The starting design was a 94-residue helical minibinder that sat with its first, third and fourth helices against its target, a polymerase beta nucleotidyltransferase domain-containing protein from the FCB group.

Target sequence: MALCIEDNHLEAVQRILNLHFEGMEVWAHGSRVTGVDLTPETELELVAISERPLSFEVMTAVEKAFVDSGLPFRVDIMDWAKLPESLQKQIKKEHVVVQAAAEQ

Starting binder sequence: MSHEKIKEKTKEYGIENLKKLKKYGGLSEEQVQGKVKALKKIVDEAFKELKNETDVSKIFRLLGKKAYKTDNTVLSALYHTKKQVLKDVDKENQ

A model of the two together, with the target as the first chain:
């Protein structure tokens, strides 16, 4: 599967993820992965593959970083550990890795 | 979970999350009350537009769109709220 996003926008997203979620795997899912109902403003849906719930403060900080980034679309980022199992199963079936986990 | 129940939970969790953001963001009580009013208006508008909708992801896409041009603090509260509503809907569907 390919992520429906311009290369320069993906680079900006990846820089923000590296700053806030260094070493953590992050997946994209939703409309930009399925290709349905796309516009330049279509929300980018991400999930940080956490084993434990991330703090309210951490999630708020990364949300603000995306708001301040100047991207032409909103970025909705979720915390994997807080998601219901049914949604986790759906995302596992259809996602694109946008940041790979650090091995070390 | 019904359309009206999702609306009720969205307001409930949204207000709770605005109060958490007050604590971390240095907002006055007056600023929080203004944001509560804005959140309620956005939720009412979205749920009126999406008559009988129960798809949480679809609902929160519209909520996010409305909040984005209104208030970034309300937007942040709604992102936290989405996860809580998803959990409640999943729990009831089991």
């Amino acid at each position: 599967m390919a992520l429906c996003i311009e290369d320069n926008h993906l680079e900006a997203v990846q820089r923000i993820l590296n700053l806030h979620f260094e070493g953590m795997e992050v997946w994209a899912h939703g409309s930009r992965v399925t290709g349905v109902d796309l516009t330049p403003e279509t929300e980018l849906e991400l999930v940080a593959i956490s084993e434990r719930p991330l703090s309210f403060e951490v999630m708020t900080a990364v949300e603000k970083a995306f708001v301040d980034s100047g991207l032409p679309f909103r970025v909705d980022i979720m915390d994997w550990a807080k998601l219901p199992e049914s949604l986790q199963k759906q995302i596992k079936k259809e996602h694109v890795v946008v940041q790979a986990a650090a091995e070390q | 979970m019904s359309h009206e129940k999702i609306k009720e939970k969205t307001k409930e969790y949204g207000i709770e999350n605005l109060k958490k953001l007050k604590k971390y963001g240095g907002l006055s009580e007056e600023q929080v009350q203004g944001k509560v009013k804005a959140l309620k208006k956005i939720v009412d508008e979205a749920f009126k537009e999406l008559k009988n909708e129960t798809d949480v992801s679809k609902i929160f896409r519209l909520l996010g769109k409305k909040a984005y041009k209104t208030d970034n603090t309300v937007l942040s509260a709604l992102y936290h709220t989405k996860k809580q509503v998803l959990k409640d809907v999943d729990k009831e569907n089991q």

On the binder's first helix, Lys20, Leu21 and Tyr24 gathered around target Phe56. On the third, Arg61 and Tyr68 met target Arg74. The fourth helix ran across the site, from the target helix carrying Thr60, Glu63 and Val67, past Asp76 on a strand, to Pro84 and Ser86.

All structures and binding outcomes here were computed rather than measured. Each candidate was built from the best design so far, called the reference, and compared with it.

## Candidate 1: Lys87Pro

The sequence containing Lys87Pro was predicted to bind far more loosely. Binder Lys87 had only grazed target Lys82 and Pro84, yet the mutant could not be placed reliably. Proline lacks the backbone hydrogen a helix depends on, so it probably disturbed the fourth helix.

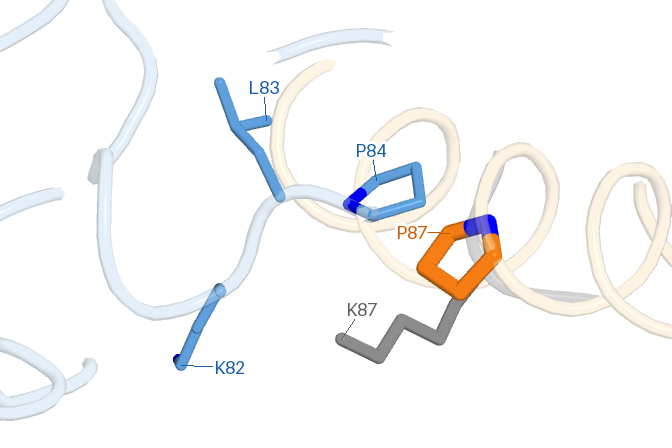
Lys87Pro laid onto the reference pose near target Lys82 and Pro84, with the old side chain gray, the new one orange and target residues blue. Dashes in these pictures mark polar contacts in a single prediction; some don't hold up in repeat predictions, and the text doesn't count them.

## Candidate 2: Gly64Gln + Ser76Asn

Gly64Gln + Ser76Asn yielded a binder expected to grip much less firmly than the reference. Binder Gly64 had brushed target Arg74, and Ser76 had hydrogen-bonded to target Glu63. Either larger side chain might have fitted poorly, but no trustworthy complex emerged to show which.

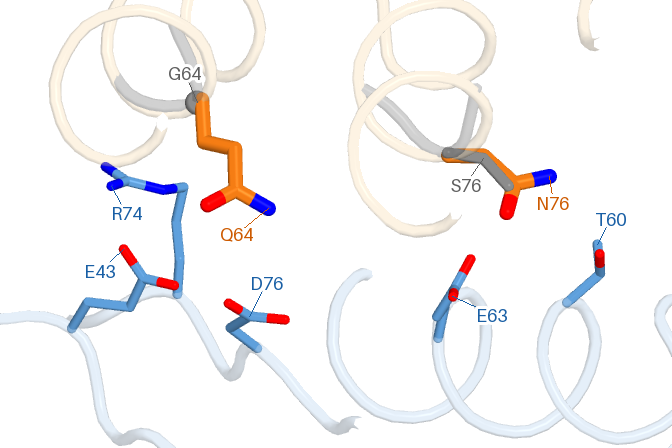
Gly64Gln + Ser76Asn overlaid on the reference, with target Glu63, Arg74 and Asp76.

## Candidate 3: Asp90Gln

Asp90Gln left the design a far weaker predicted binder. Near the end of the fourth helix, Asp90 had rested on target Pro84 and hydrogen-bonded to target Ser86. Glutamine is longer and uncharged, and either difference could have mattered, although the mutant's position was uncertain.

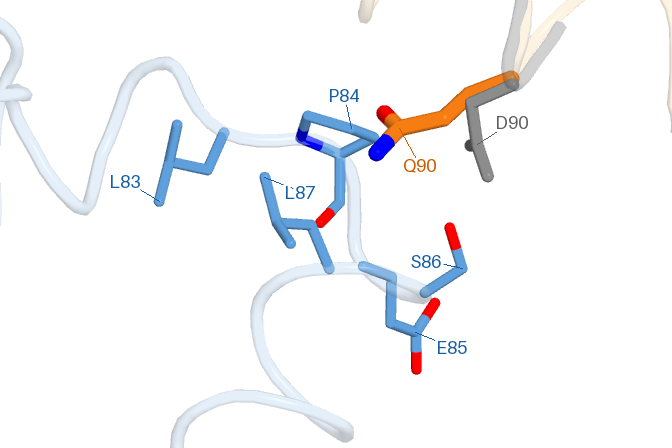
Asp90Gln on the reference pose, beside target Pro84, Glu85 and Ser86.

## Candidate 4: Tyr79Val

Tyr79Val was computed to be strongly affinity-reducing. Binder Tyr79 had lain in the middle of the site, against both Glu63 on the target's helix and Asp76 on its strand. Valine is probably too short to span that gap, and no convincing binding arrangement was found.

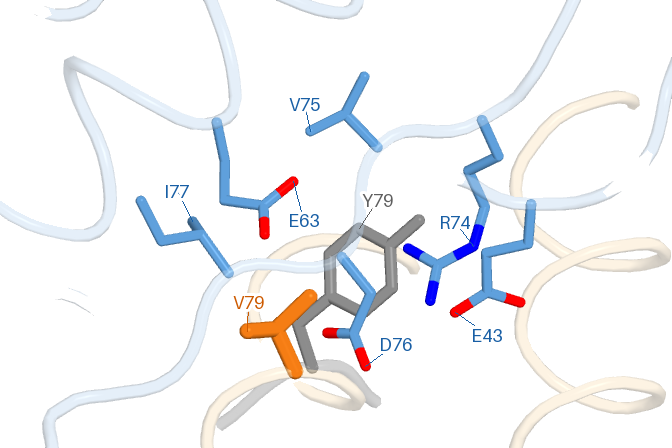
Tyr79Val among target Glu63, Arg74, Val75 and Asp76.

## Candidate 5: Leu21Ile + Tyr79Arg

Leu21Ile + Tyr79Arg left the modelled hold on the target much looser. Binder Leu21 had nestled against target Phe56 and Thr60, and isoleucine branches closer to the backbone, while arginine removed the central aromatic ring. Without a dependable structure, this pair alone could not separate the two effects.

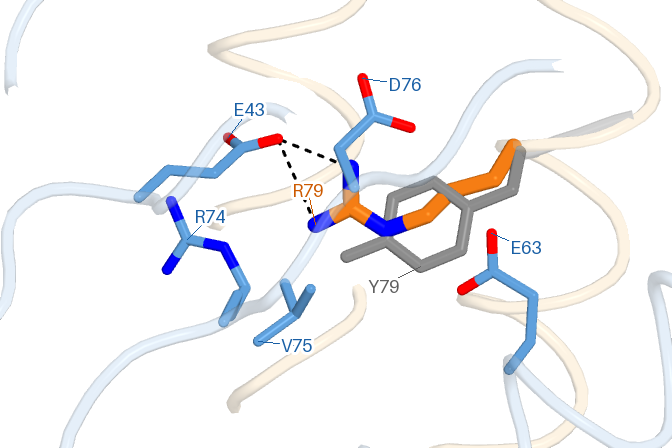
Tyr79Arg with target Glu63, Arg74 and Asp76.

## Candidate 6: Tyr79Arg

The binder bearing only Tyr79Arg was predicted to stick far worse than the reference, so this mutation was damaging even without Leu21Ile. Arginine might seem a natural partner for target Glu63 and Asp76, but the binder found no clear placement. A flexible, charged chain apparently could not replace tyrosine's flat ring.

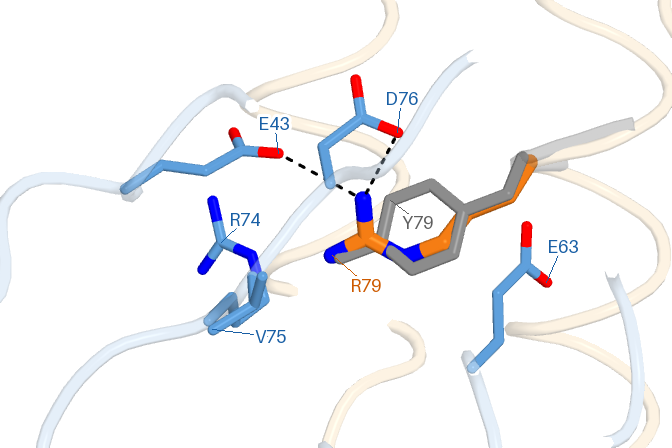
Tyr79Arg near target Glu43, Glu63, Arg74 and Asp76.

## Candidate 7: Tyr79Asn

The sequence containing Tyr79Asn bound more loosely in the prediction, a plain loss though milder than with valine or arginine. Asparagine is polar but small, again suggesting that the ring's packing against target Glu63 and Asp76 was missed. The complex was too uncertain to explain the smaller penalty.

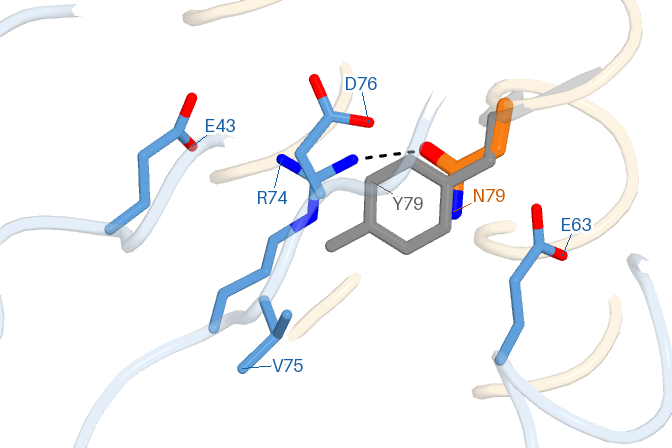
Tyr79Asn alongside target Glu63, Val75 and Asp76.

## Candidate 8: Lys82Trp + Leu86Trp

Lys82Trp + Leu86Trp produced a much less firm predicted grip. Binder Lys82 had formed a salt bridge with target Asp76, and Leu86 had leaned on target Pro84. The pair removed a charge and put two bulky rings one helical turn apart. Crowding is plausible, though no reliable pose showed it.

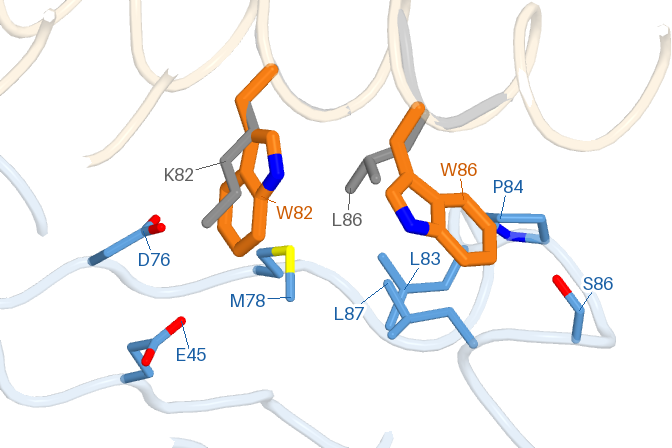
Lys82Trp + Leu86Trp superimposed on the reference, with target Asp76, Met78 and Pro84.

## Candidate 9: Asp90Ala

Asp90Ala made for a far weaker binder, as computed. Alanine suits a helix, but its side chain cannot hydrogen-bond to target Ser86 and offers target Pro84 less surface. The binding geometry was unresolved, but the result suggested that extra length was not the only way to upset this position.

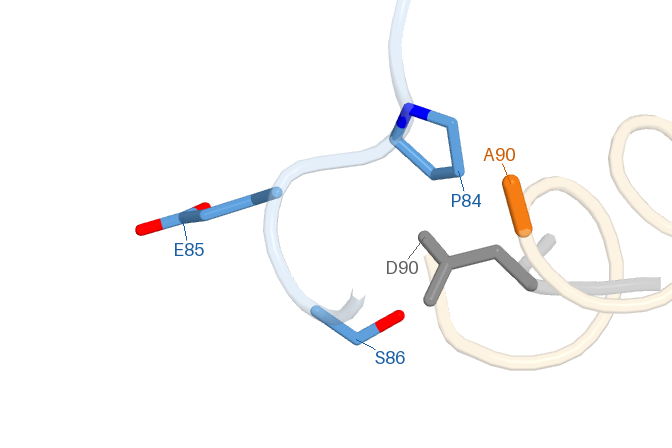
Asp90Ala next to target Pro84, Glu85 and Ser86.

## Candidate 10: Gly64Lys + Asp90Glu

The prediction marked Gly64Lys + Asp90Glu as sharply affinity-reducing. Glutamate kept the negative charge of binder Asp90 but extended its reach, while lysine added a positive charge near target Arg74. A poor fit or charge repulsion could have been responsible, and there was no credible complex to decide between them.

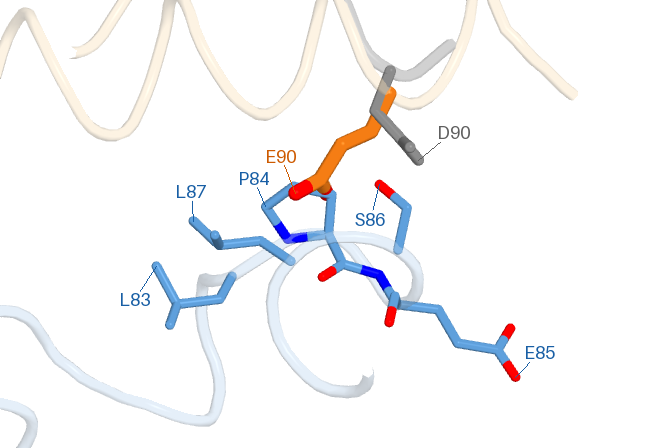
Asp90Glu laid onto the reference pose, near target Pro84 and Ser86.

## Candidate 11: Tyr68Glu + His80Tyr

Tyr68Glu + His80Tyr left the expected hold far looser. Binder Tyr68 had lain against target Arg74, and His80 had touched target Phe56 while hydrogen-bonding to target Thr60. The mutant's placement was doubtful, perhaps because glutamate gave up aromatic packing or because tyrosine was too large for the histidine's niche.

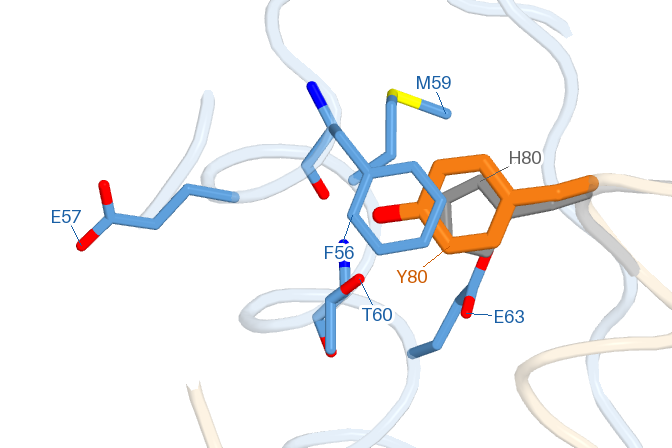
His80Tyr overlaid on the reference, among target Phe56, Thr60 and Glu63.

## Candidate 12: Lys65Leu + Lys87Phe

The binder bearing Lys65Leu + Lys87Phe was predicted to stick about as well as the reference, and the pair was not kept. Binder Leu65 skimmed target Arg74 as lysine had, and Phe87 only brushed target Lys82. Both positions looked peripheral, and the tolerance of phenylalanine supported a backbone explanation for the earlier proline result.

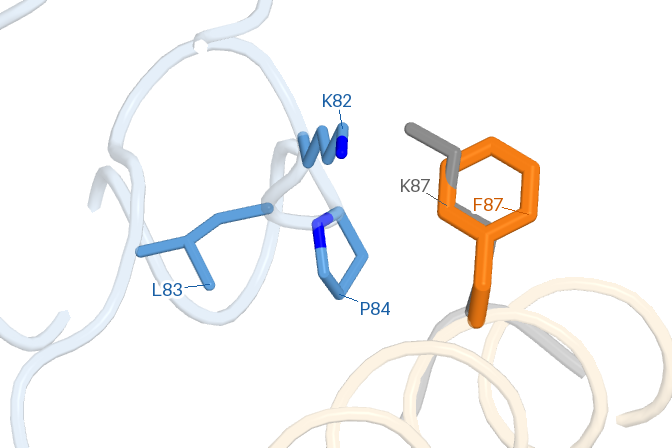
Lys87Phe beside target Lys82, Leu83 and Pro84.

## Candidate 13: Asn17Phe + Tyr68Ile

The sequence containing Asn17Phe + Tyr68Ile was computed to bind much more loosely. Binder Asn17 had scarcely reached target Phe56, and the new side chains could not be located with confidence. Losing the Tyr68 ring against target Arg74 would fit both this result and candidate 11, but each included a second mutation.

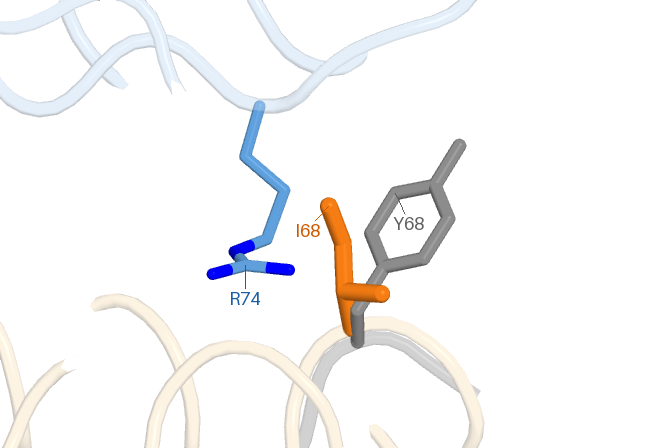
Tyr68Ile on the reference pose, with target Arg74.

## Candidate 14: His80Leu + Asp90Ser

His80Leu + Asp90Ser yielded a binder modelled as gripping far less firmly. Leucine cannot reproduce histidine's hydrogen bond to target Thr60, and serine removed the binder's carboxylate beside target Ser86. No well-defined complex formed in the prediction. Since changing Asp90 alone had already been costly, leucine's share remained unknown.

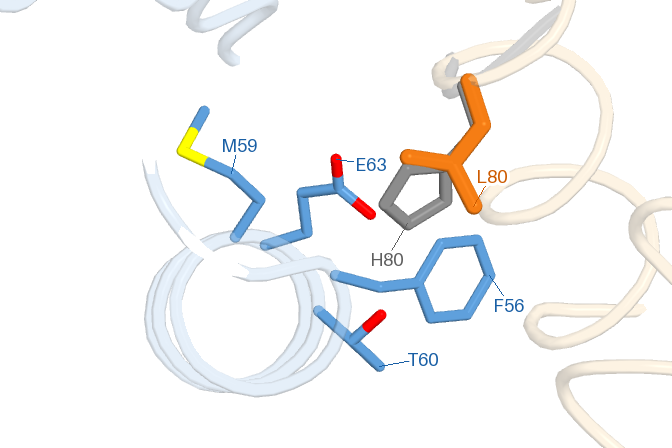
His80Leu superimposed on the reference, near target Phe56, Met59, Thr60 and Glu63.

## Candidate 15: Tyr24Leu

Tyr24Leu left the design a far stronger predicted binder, and it became the reference. On the first helix, Tyr24 had packed against target Phe56 alone. Leucine kept that contact and also met target Glu57 and Thr60. Its compact, branched shape probably settled against the target helix more closely than the long, rigid tyrosine could.

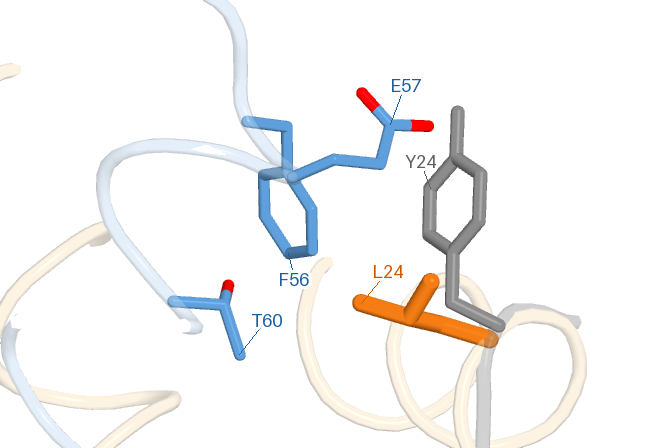
Tyr24Leu with target Phe56, Glu57 and Thr60.

## Candidate 16: Lys83Gln

Lys83Gln was predicted to be strongly affinity-enhancing and was carried forward with Tyr24Leu. On the fourth helix, Lys83 had rested against target Met78. Glutamine preserved that packing and added a hydrogen bond to the backbone of target Asp79. A neutral amide pairs well with the exposed backbone of a strand, which likely explains the gain.

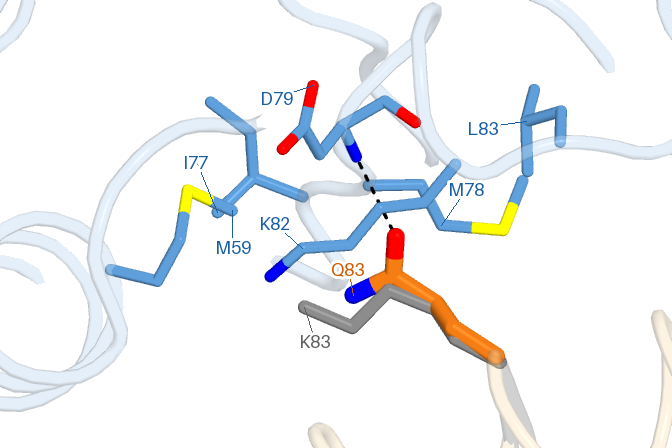
Lys83Gln near target Ile77, Met78 and Asp79.

## Candidate 17: Gly25Phe + Ser76Ile

Gly25Phe + Ser76Ile left the computed hold tighter, and both mutations joined the reference. Binder Gly25 had made no lasting contact, whereas phenylalanine lay against target Thr60 and Lys64. Binder Ile76 traded serine's hydrogen bond to target Glu63 for packing on target Glu63, Lys64 and Val67. Even charged residues have carbon-rich stems, and covering them probably helped, though neither mutation can take sole credit.

Elsewhere, binder Leu75, Tyr79 and His80 gained contacts with target Arg74, Val75 and Met59, respectively. Binder Asp90 lost its hydrogen bond to target Ser86, so that bond may not fully explain the position's earlier sensitivity.

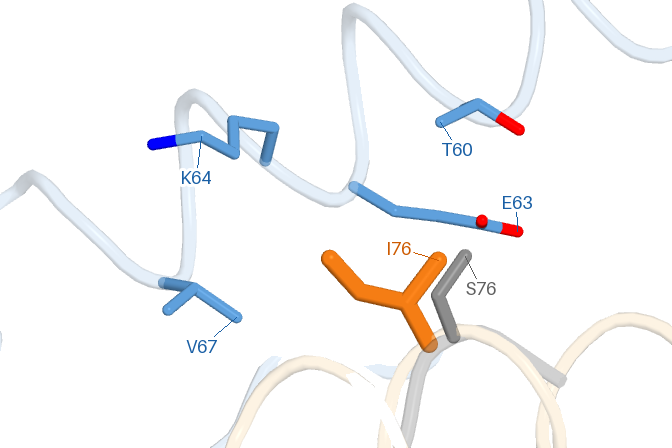
Ser76Ile among target Thr60, Glu63, Lys64 and Val67.

## Candidate 18: Gly64Tyr + Lys82His

The binder bearing Gly64Tyr + Lys82His was expected to stick about as well as the reference, which stayed unchanged. Binder Tyr64 packed against target Arg74 and Asp76, where glycine had hardly made contact, and His82 met target Met78 in place of the salt bridge to target Asp76.

Binder Tyr79 gained a hydrogen bond to target Asp76 but left target Val75, Gln83 reached target Lys82, and Arg61 lost its backbone hydrogen bond with target Arg74. The gains and losses appeared to cancel.

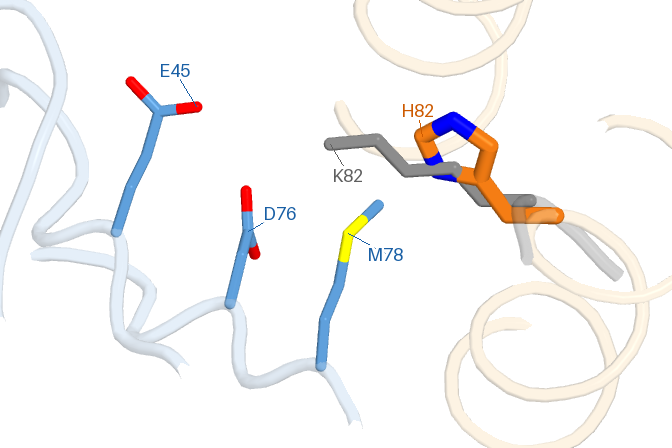
Lys82His beside target Glu45, Asp76 and Met78.

## The best design and what the target wants

The best design was candidate 17, carrying Tyr24Leu + Gly25Phe + Ser76Ile + Lys83Gln. It had a confidently modelled interface and was predicted to bind far better than the start.

Final binder sequence: MSHEKIKEKTKEYGIENLKKLKKLFGLSEEQVQGKVKALKKIVDEAFKELKNETDVSKIFRLLGKKAYKTDNTVLIALYHTKQQVLKDVDKENQ

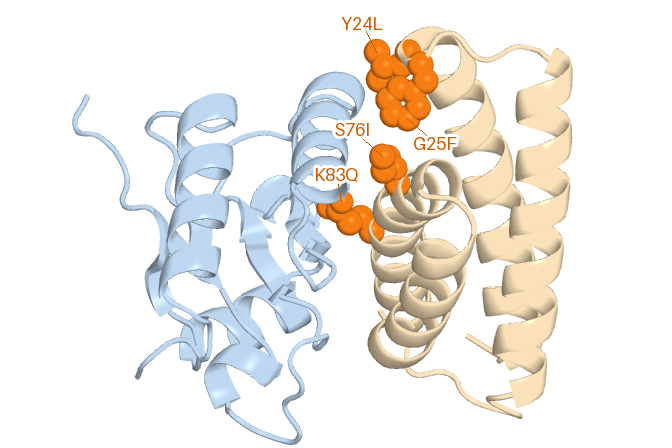
The final complex, with the target pale blue, the binder pale orange and side chains that differ from the start as orange spheres.

Along the target helix from Phe56 to Val67, the predictions favored well-fitted hydrophobic cover: binder Leu21 and Leu24, with Phe25 and Ile76 supported as a pair. Binder His80 supplied hydrogen bonds within that patch, to target Thr60 and Glu63. Across the target's strand, they favored the aromatic ring of binder Tyr79 and the amide of Gln83, which bonded to the backbone of target Asp79. Beside target Pro84, they preferred the short, acidic binder Asp90. Binder Tyr68 on target Arg74 also looked worth keeping, although it, like His80, was only changed in pairs.

The predictions argued against proline in the fourth helix, small or flexible replacements for binder Tyr79, substitutions at Asp90, and paired tryptophans at binder positions 82 and 86. The paired changes tried at binder positions 64, 65 and 87 brought no predicted benefit. What they favored overall was close nonpolar packing on the target's helix, a tyrosine spanning helix and strand, and a neutral hydrogen-bonding side chain at the strand's backbone.